# An antibody Fv against a Polyporaceae GSKIP domain-containing protein

The surface this Fv covered on its target, a GSKIP domain-containing protein from Polyporaceae, combined strands, neighbouring loops and a short piece of helix. All structures and binding effects here came from computation rather than experiment.

Target sequence: MSSPAYQQSEPSSFTREELERALIENSYGISSFELMSSSPLKATARVVLLEGEPIIISLTSRGPSEPPVDPDLDSETVFETLEQLLQTVSPQYESAKRNALLAKLEALASDST

Starting Fv: VH: EVQLQQSGAELVKAGASVKLSCPASGLKHNYYSMHWVKQRPEQGLEWIGRIKMSNGETKFDPKFQGKATITADTSSNTAYLQLSSLTSEDTAVYYCARDSNGQLMYWGQGTTLTVSS VL: DIQMTQSSSSFSVSLGDRVTITCKATEDIDGDLAWYQQKPGSAPRLLISGADFLETGVPSRFSGSGSGKDYTLSITSLQTEDVATYYCQQHESSLLTFGGGTKLEIK

Backbone model:
């Protein structure tokens, strides 16, 4: 019988949980995602955009980013939110977001009748 | 689908310059870098540099500073590599590649450059 | 500059072999490592991103692992189409660098 105190699995890092949560909340605006290995300070995911393009994004303490090629230069191009990143790289994102909102509003309206 | 259709083979005299092109198709945005990679015959891959398509910023491996210039035409989604003062050491295949998060996801077919004396 | 070293430039292999290719960085690269396969006459192909994430369409006999400075690419049950040259590449630095390559050759 193993001791629970010895092998307490830590939950995924805060950045990993935050990235996963943001991706789930934006699932209407992407085709799919898969979390990748993470470090304590950086979470990474492979995301397939609605356009079919796969991208690799990362979340650090400074926000989600799509092309973190140069840390010194990326400080100018880091997005503050996953939504902002998706708006920039995925032309279909805004219409998907609008359609999801409309469907939610229509569901509420039919419940009231 | 993303495609990088590089320009055709070049035969150029030593001392001259050449400009290689990498038009990209199937892209919906410019938030990526286009990279250039050199491979001499029977040798490994050497990273030359990249250009951010969104703002034109470049970065180079120090050994190619002064040899290579990278530019882009964002209206046609085309990146260019210019090589100056060509020598036999510049005889190689040159690849362009589009990254995602520093990983080179899409590669052109390569352009063979032959430098003659 | 972060330098990448692949200690073997070539391996003689047989079909069905387990093959392990190593890559060592001069600095900790925090898993910011990609693996590429290149067959003669063709451009490189991204196999593995983030040290261990298998790209779409890559056979499951490929795997990657490692951390810090030390990384490996493994091929279980080598197939004919796996005979190629394999390169690692770090992207921890804005100055990307490749390993020297490891060529697999059939005995």
């Amino acid at each position: 019988m193993s001791s629970p105190a010895y092998q307490q699995s830590e939950p995924s890092s805060f950045t990993r949980e935050e990235l996963e949560r943001a991706l789930i909340e934006n699932s209407y605006g992407i085709s799919s995602f898969e979390l990748m290995s993470s470090s304590p300070l950086k979470a990474t995911a492979r995301v397939v955009l609605l356009e079919g393009e796969p991208i690799i994004i990362s979340l650090t303490s400074r926000g989600p980013s799509e092309p973190p090629v140069d840390p010194d230069l990326d400080s100018e191009t880091v997005f503050e939110t996953l939504e902002q990143l998706l708006q920039t790289v995925s032309p279909q994102y805004e219409s998907a977001k609008r359609n999801a909102l409309l469907a939610k509003l229509e569901a509420l309206a039919s419940d009231s009748t | 689908e993303v495609q990088l259709q590089q320009s055709g083979a070049e035969l150029v005299k030593a001392g001259a310059s050449v400009k290689l092109s990498c038009p990209a198709s199937g892209l919906k945005h410019n938030y990526y870098s286009m990279h250039w990679v050199k491979q001499r015959p029977e040798q490994g891959l050497e990273w030359i540099g990249r250009i951010k398509m969104s703002n034109g910023e470049t970065k180079f491996d120090p050994k190619f500073q002064g040899k290579a210039t990278i530019t882009a035409d964002t209206s046609s989604n085309t990146a260019y590599l210019q090589l100056s003062s060509l020598t036999s050491e510049d005889t190689a295949v040159y690849y362009c590649a589009r990254d995602s998060n520093g990983q080179l996801m899409y590669w052109g077919q390569g352009t063979t450059l032959t430098v003659s004396s | 500059d972060i330098q990448m070293t692949q200690s073997s430039s070539s391996f003689s292999v047989s079909l069905g072999d387990r093959v392990t290719i190593t890559c060592k960085a001069t600095e900790d690269i925090d898993g910011d490592l990609a693996w590429y396969q290149q067959k003669p006459g063709s451009a490189p192909r991204l196999l593995i991103s983030g040290a261990d994430f298998l790209e779409t369409g890559v056979p499951s006999r490929f795997s990657g692992s490692g951390s810090g400075k030390d990384y490996t690419l493994s091929i279980t049950s080598l197939q004919t189409e796996d005979v190629a040259t394999y390169y690692c590449q770090q992207h921890e630095s804005s100055l990307l660098t490749f390993g020297g390559g490891t060529k697999l050759e059939i005995k």

HC and LC mark the binder's heavy and light chains, each numbered sequentially. Every mutant was made from, and compared with, the best design at that point, called the parent.

## CDR-H3 and neighbouring loops

For HC S100F, the predicted consequence was much weaker binding. The serine had hydrogen-bonded to the backbone of target I56, and the mutant could not be placed reliably. Phenylalanine lacks that hydroxyl and was probably too bulky so close to the strand.

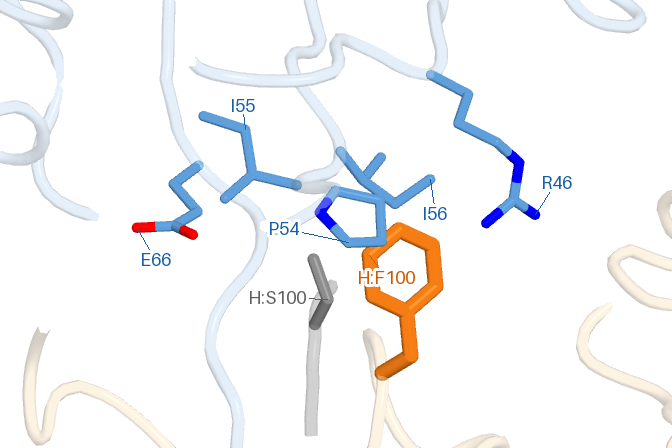
HC S100F near target P54, I55 and I56, with the old side chain gray, the new one orange and target residues blue. Dashes in these pictures mark polar contacts in a single prediction; the description keeps to bonds found in a majority of the models.

The modelled interaction with HC Y31L/LC F53H suffered badly. HC Y31 had rested against target F79 and T88, and LC F53 against target E34, M36 and R46. No dependable complex emerged, and either substitution could have been responsible.

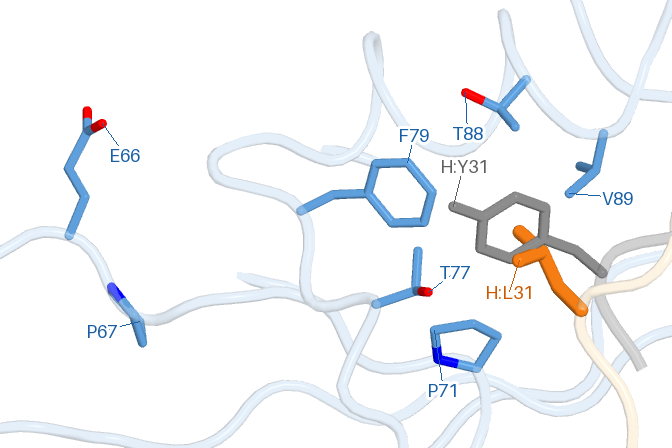
HC Y31L with target F79, T88 and V89.

What HC N101L/M105F produced was essentially unaltered predicted binding. HC L101 kept the asparagine's contact with target I56 but traded P68 for S2 and S3, while HC F105 kept P54 and lost I56. The Fv shifted, gaining hydrogen bonds to the target's N-terminus but losing light-chain links to target S37, S39 and K42, so the changes perhaps cancelled. The parent was kept.

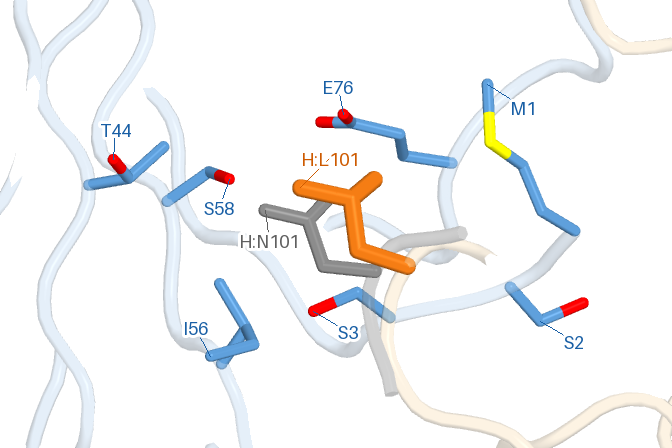
HC N101L with target S2, S3 and I56.

## CDR-L2 and the surface around target R46

The LC F53E mutant was expected to bind far less tightly than the parent, and its position was uncertain. Glutamate might have paired with target R46, but it removed the ring lying across target M36 and probably brought a negative charge near target E34.

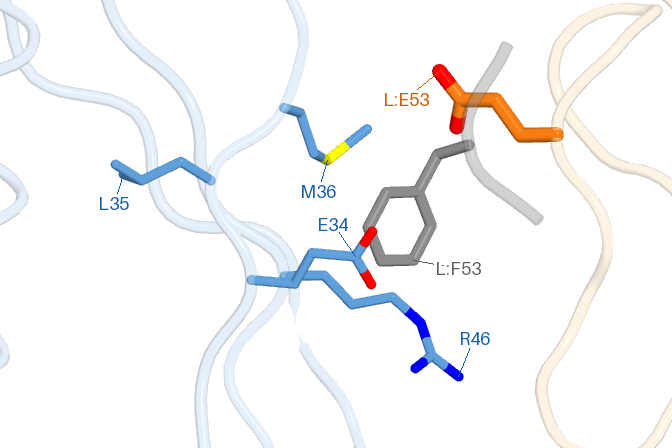
LC F53E with target E34, M36 and R46.

With LC S49R/F53L, predicted binding worsened sharply, with no trustworthy placement. The framework serine had only grazed target M36 and I56. Arginine there may have crowded the interface, or leucine may have replaced the flat ring poorly.

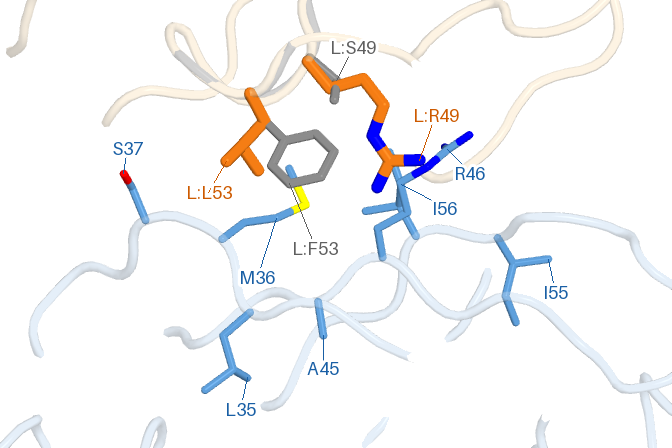
LC S49R/F53L laid onto the parent's pose, with target M36, R46 and I56.

The computed interaction with LC E55Y suffered heavily. The glutamate had formed a salt bridge with target R46, which a neutral tyrosine cannot reproduce, and no convincing binding mode remained.

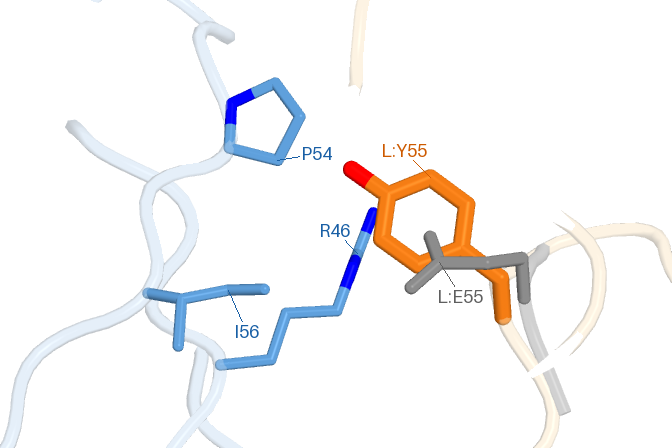
LC E55Y with target R46, P54 and I56.

What LC E55F produced was weaker predicted binding, again without a reliable pose. The drop was smaller than with tyrosine, for reasons the contacts did not reveal. Both results suggested that target R46 was better served by an opposite charge here than by a ring.

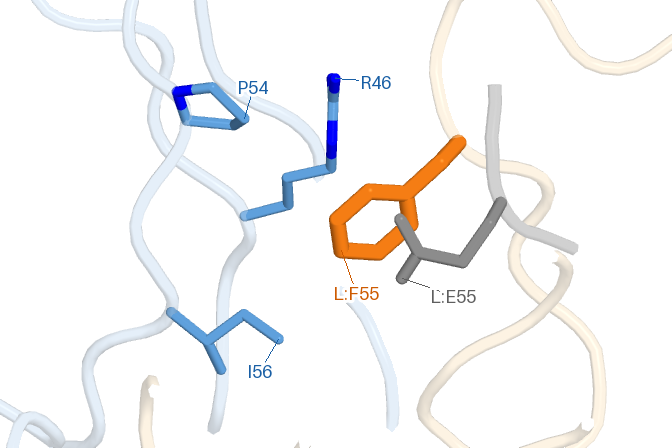
LC E55F with target R46, P54 and I56.

## CDR-H3 and the light-chain loops

The HC R98W/N101S mutant was expected to bind much less tightly than the parent. It gave up the salt bridge from HC R98 to target E53 and shortened the side chain that touched target I56 and P68. The complex was too uncertain to inspect, and the pair alone could not assign blame.

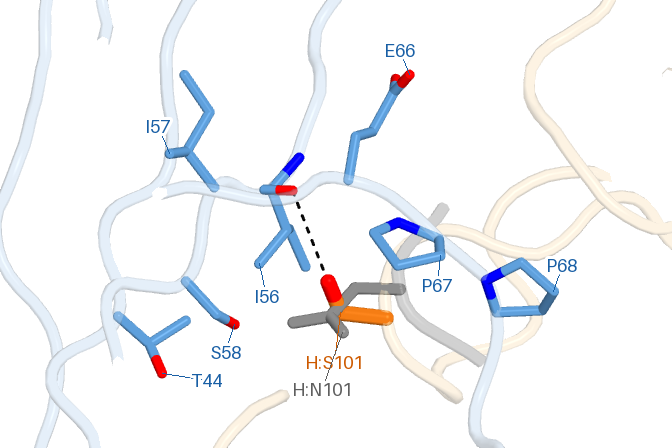
HC N101S with target I56, E66 and P68.

For HC N101V, predicted binding worsened. Valine still touched target I56 but lost P68, and the Fv moved, adding a salt bridge from HC R50 to target D74. A branched side chain unable to hydrogen-bond may have suited this spot poorly.

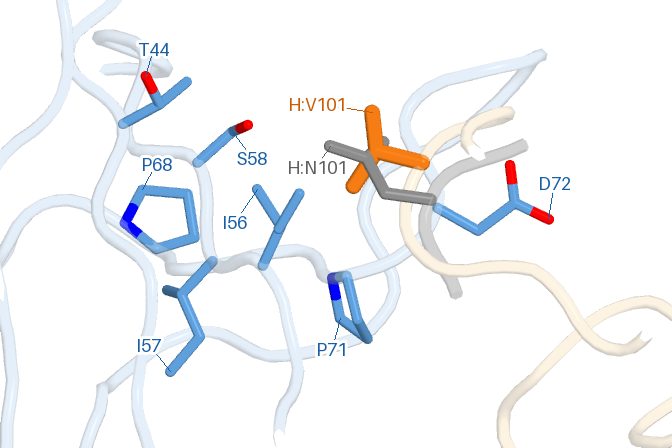
HC N101V with target I56 and P68.

The modelled interaction with LC S94D was largely unaffected. The serine had no steady partner, whereas aspartate sat near the like-charged target E76. In the shifted complex, HC N101 gained hydrogen bonds to the backbone of target I56 and D72, possibly offsetting the repulsion. The mutation was not retained.

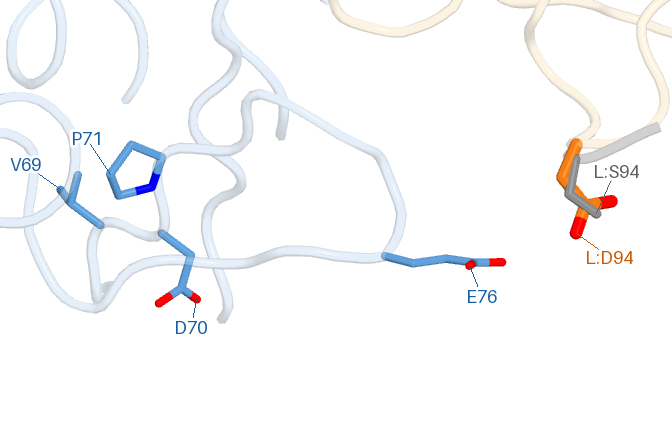
LC S94D with target D70 and E76.

What HC D99L produced was weaker predicted binding and no dependable placement. The aspartate had only brushed target V69, so direct contacts explained little. It may instead have supported the shape of CDR-H3.

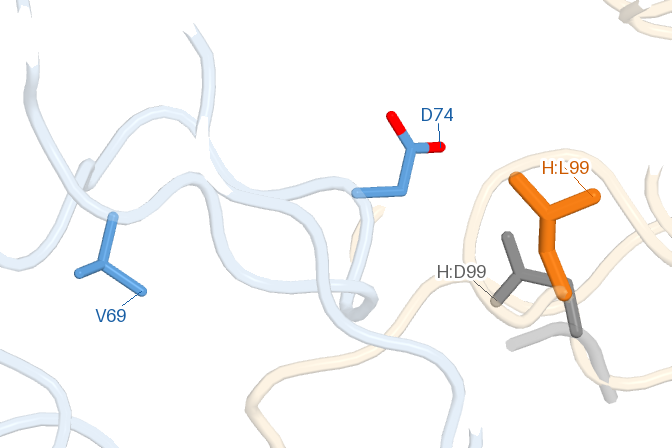
HC D99L with target V69 and D74.

The LC F53V/S94Q mutant was expected to bind less tightly than the parent, and could not be positioned with confidence. LC S94 had made no lasting contact, so the lost ring over target E34, M36 and R46 was the likelier cause, consistent with LC F53E.

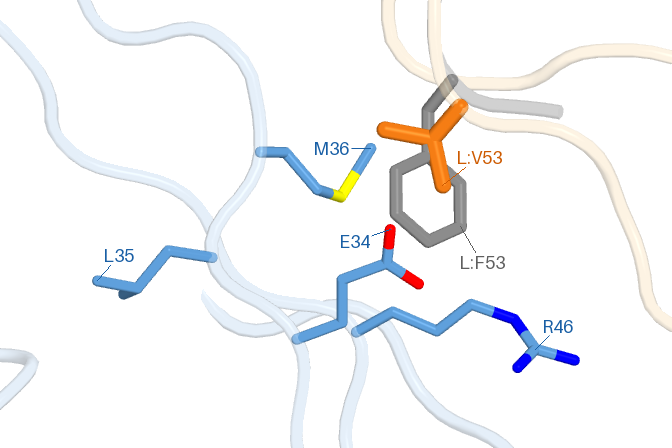
LC F53V with target E34, M36 and R46.

With HC Q103A, predicted binding worsened. Both side chains made only glancing contact with target I56, and the shift even brought HC S100 against that residue. The contacts did not account for the loss.

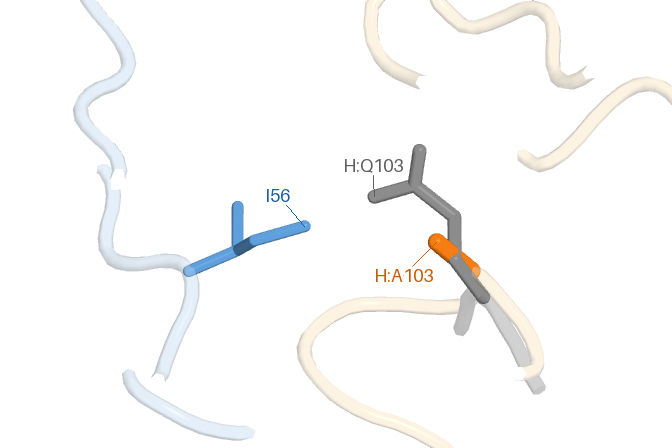
HC Q103A with target I56.

The computed interaction with LC G31Y/T56P benefited, and this mutant became the parent. The glycine had lacked a steady contact, but tyrosine lay against target S37 and S38. Proline settled against target R46, which threonine had hardly reached. Both apparently covered more surface as the Fv shifted, though their contributions could not be separated.

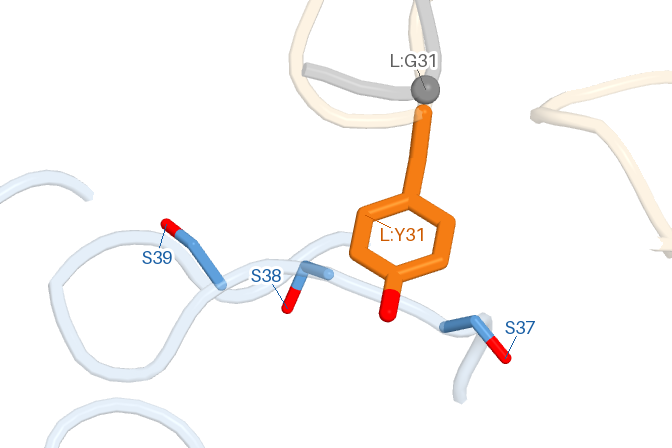
LC G31Y with target S37, S38 and S39.

## CDR-H3 along the target's I56 strand

What HC S100T produced was tighter predicted binding, so it was carried forward. Threonine kept the hydrogen bond to the backbone of target I56 and added packing against I55 and I56, although HC M105 slipped off I56. The site seemed to have room for a methyl group but not for the earlier phenyl ring.

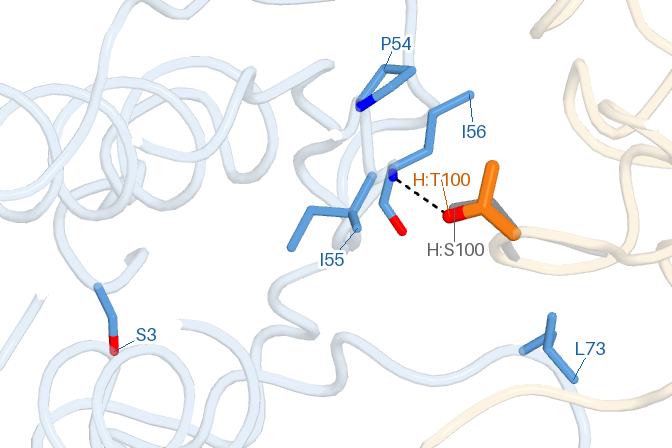
HC S100T with target P54, I55 and I56.

The HC D99Y mutant was expected to bind less tightly than the parent. It removed a negative charge near target D74, but tyrosine found no steady partner. The Fv moved and gained some packing on target E53, P54 and I56, while HC T100 lost target I55 and LC D30 lost its hydrogen bond to the target S39 backbone. As with leucine, an indirect effect on the loop seemed plausible.

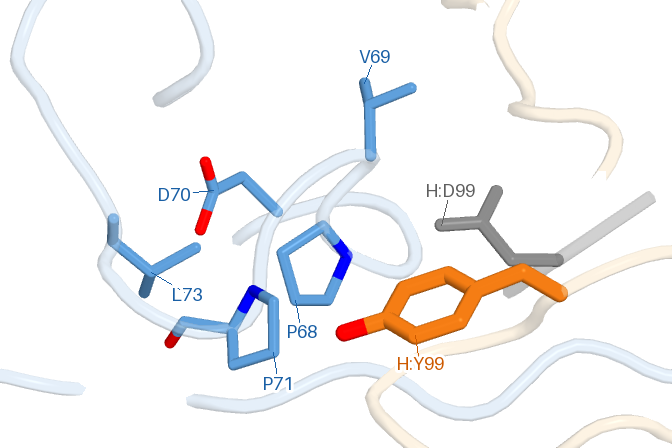
HC D99Y with target P68, V69 and D70.

For HC N101S alone, predicted binding improved, and the mutation was kept. In this parent, asparagine had simply rested on target I56. Serine kept that contact, hydrogen-bonded to the I56 backbone and engaged target E66 through both side chain and backbone, probably helped by its small size. CDR-H1 contacts rearranged, and HC K59 reached target D70. This pointed to HC R98W as the problem in the earlier pair, although the parent had since changed.

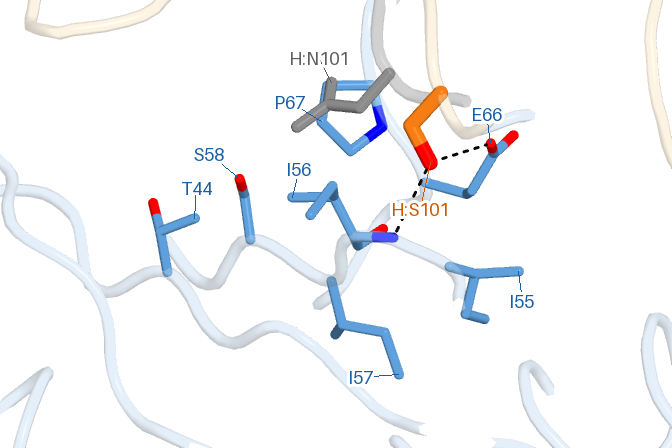
HC N101S with target I56 and E66.

## The whole interface

The best design combined HC S100T/N101S with LC G31Y/T56P. It was confidently modelled and predicted to bind far better than the starting Fv.

Final Fv: VH: EVQLQQSGAELVKAGASVKLSCPASGLKHNYYSMHWVKQRPEQGLEWIGRIKMSNGETKFDPKFQGKATITADTSSNTAYLQLSSLTSEDTAVYYCARDTSGQLMYWGQGTTLTVSS VL: DIQMTQSSSSFSVSLGDRVTITCKATEDIDYDLAWYQQKPGSAPRLLISGADFLEPGVPSRFSGSGSGKDYTLSITSLQTEDVATYYCQQHESSLLTFGGGTKLEIK

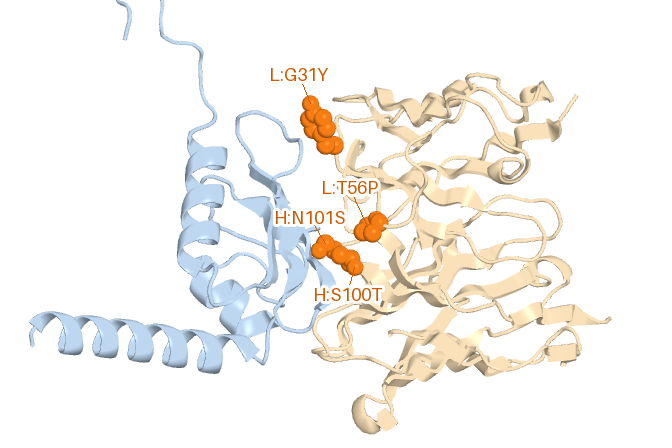
The final complex, with the target pale blue, the binder pale orange and the side chains differing from the start as orange spheres.

The predictions favored small hydroxyl-bearing residues where CDR-H3 met the target's strand. In the final model, HC T100 packed against target P54 and I55, while HC S101 hydrogen-bonded to target E66 and the I56 backbone. Around them, they favored keeping the charge pairs of HC R98 with target E53 and LC E55 with target R46. LC D30 and D32 also paired with target K42, though neither was mutated.

Aromatic rings appeared to suit LC F53, over target E34, M36 and R46, and HC Y31, beside target T88 and V89. LC Y31 and P56 were favored as a pair. The changes to avoid, by these predictions, were a bulky ring at HC 100, valine at HC 101, loss of the LC F53 ring or those tested salt bridges, and hydrophobic replacements for HC D99 or Q103, which seemed to matter despite making little direct contact.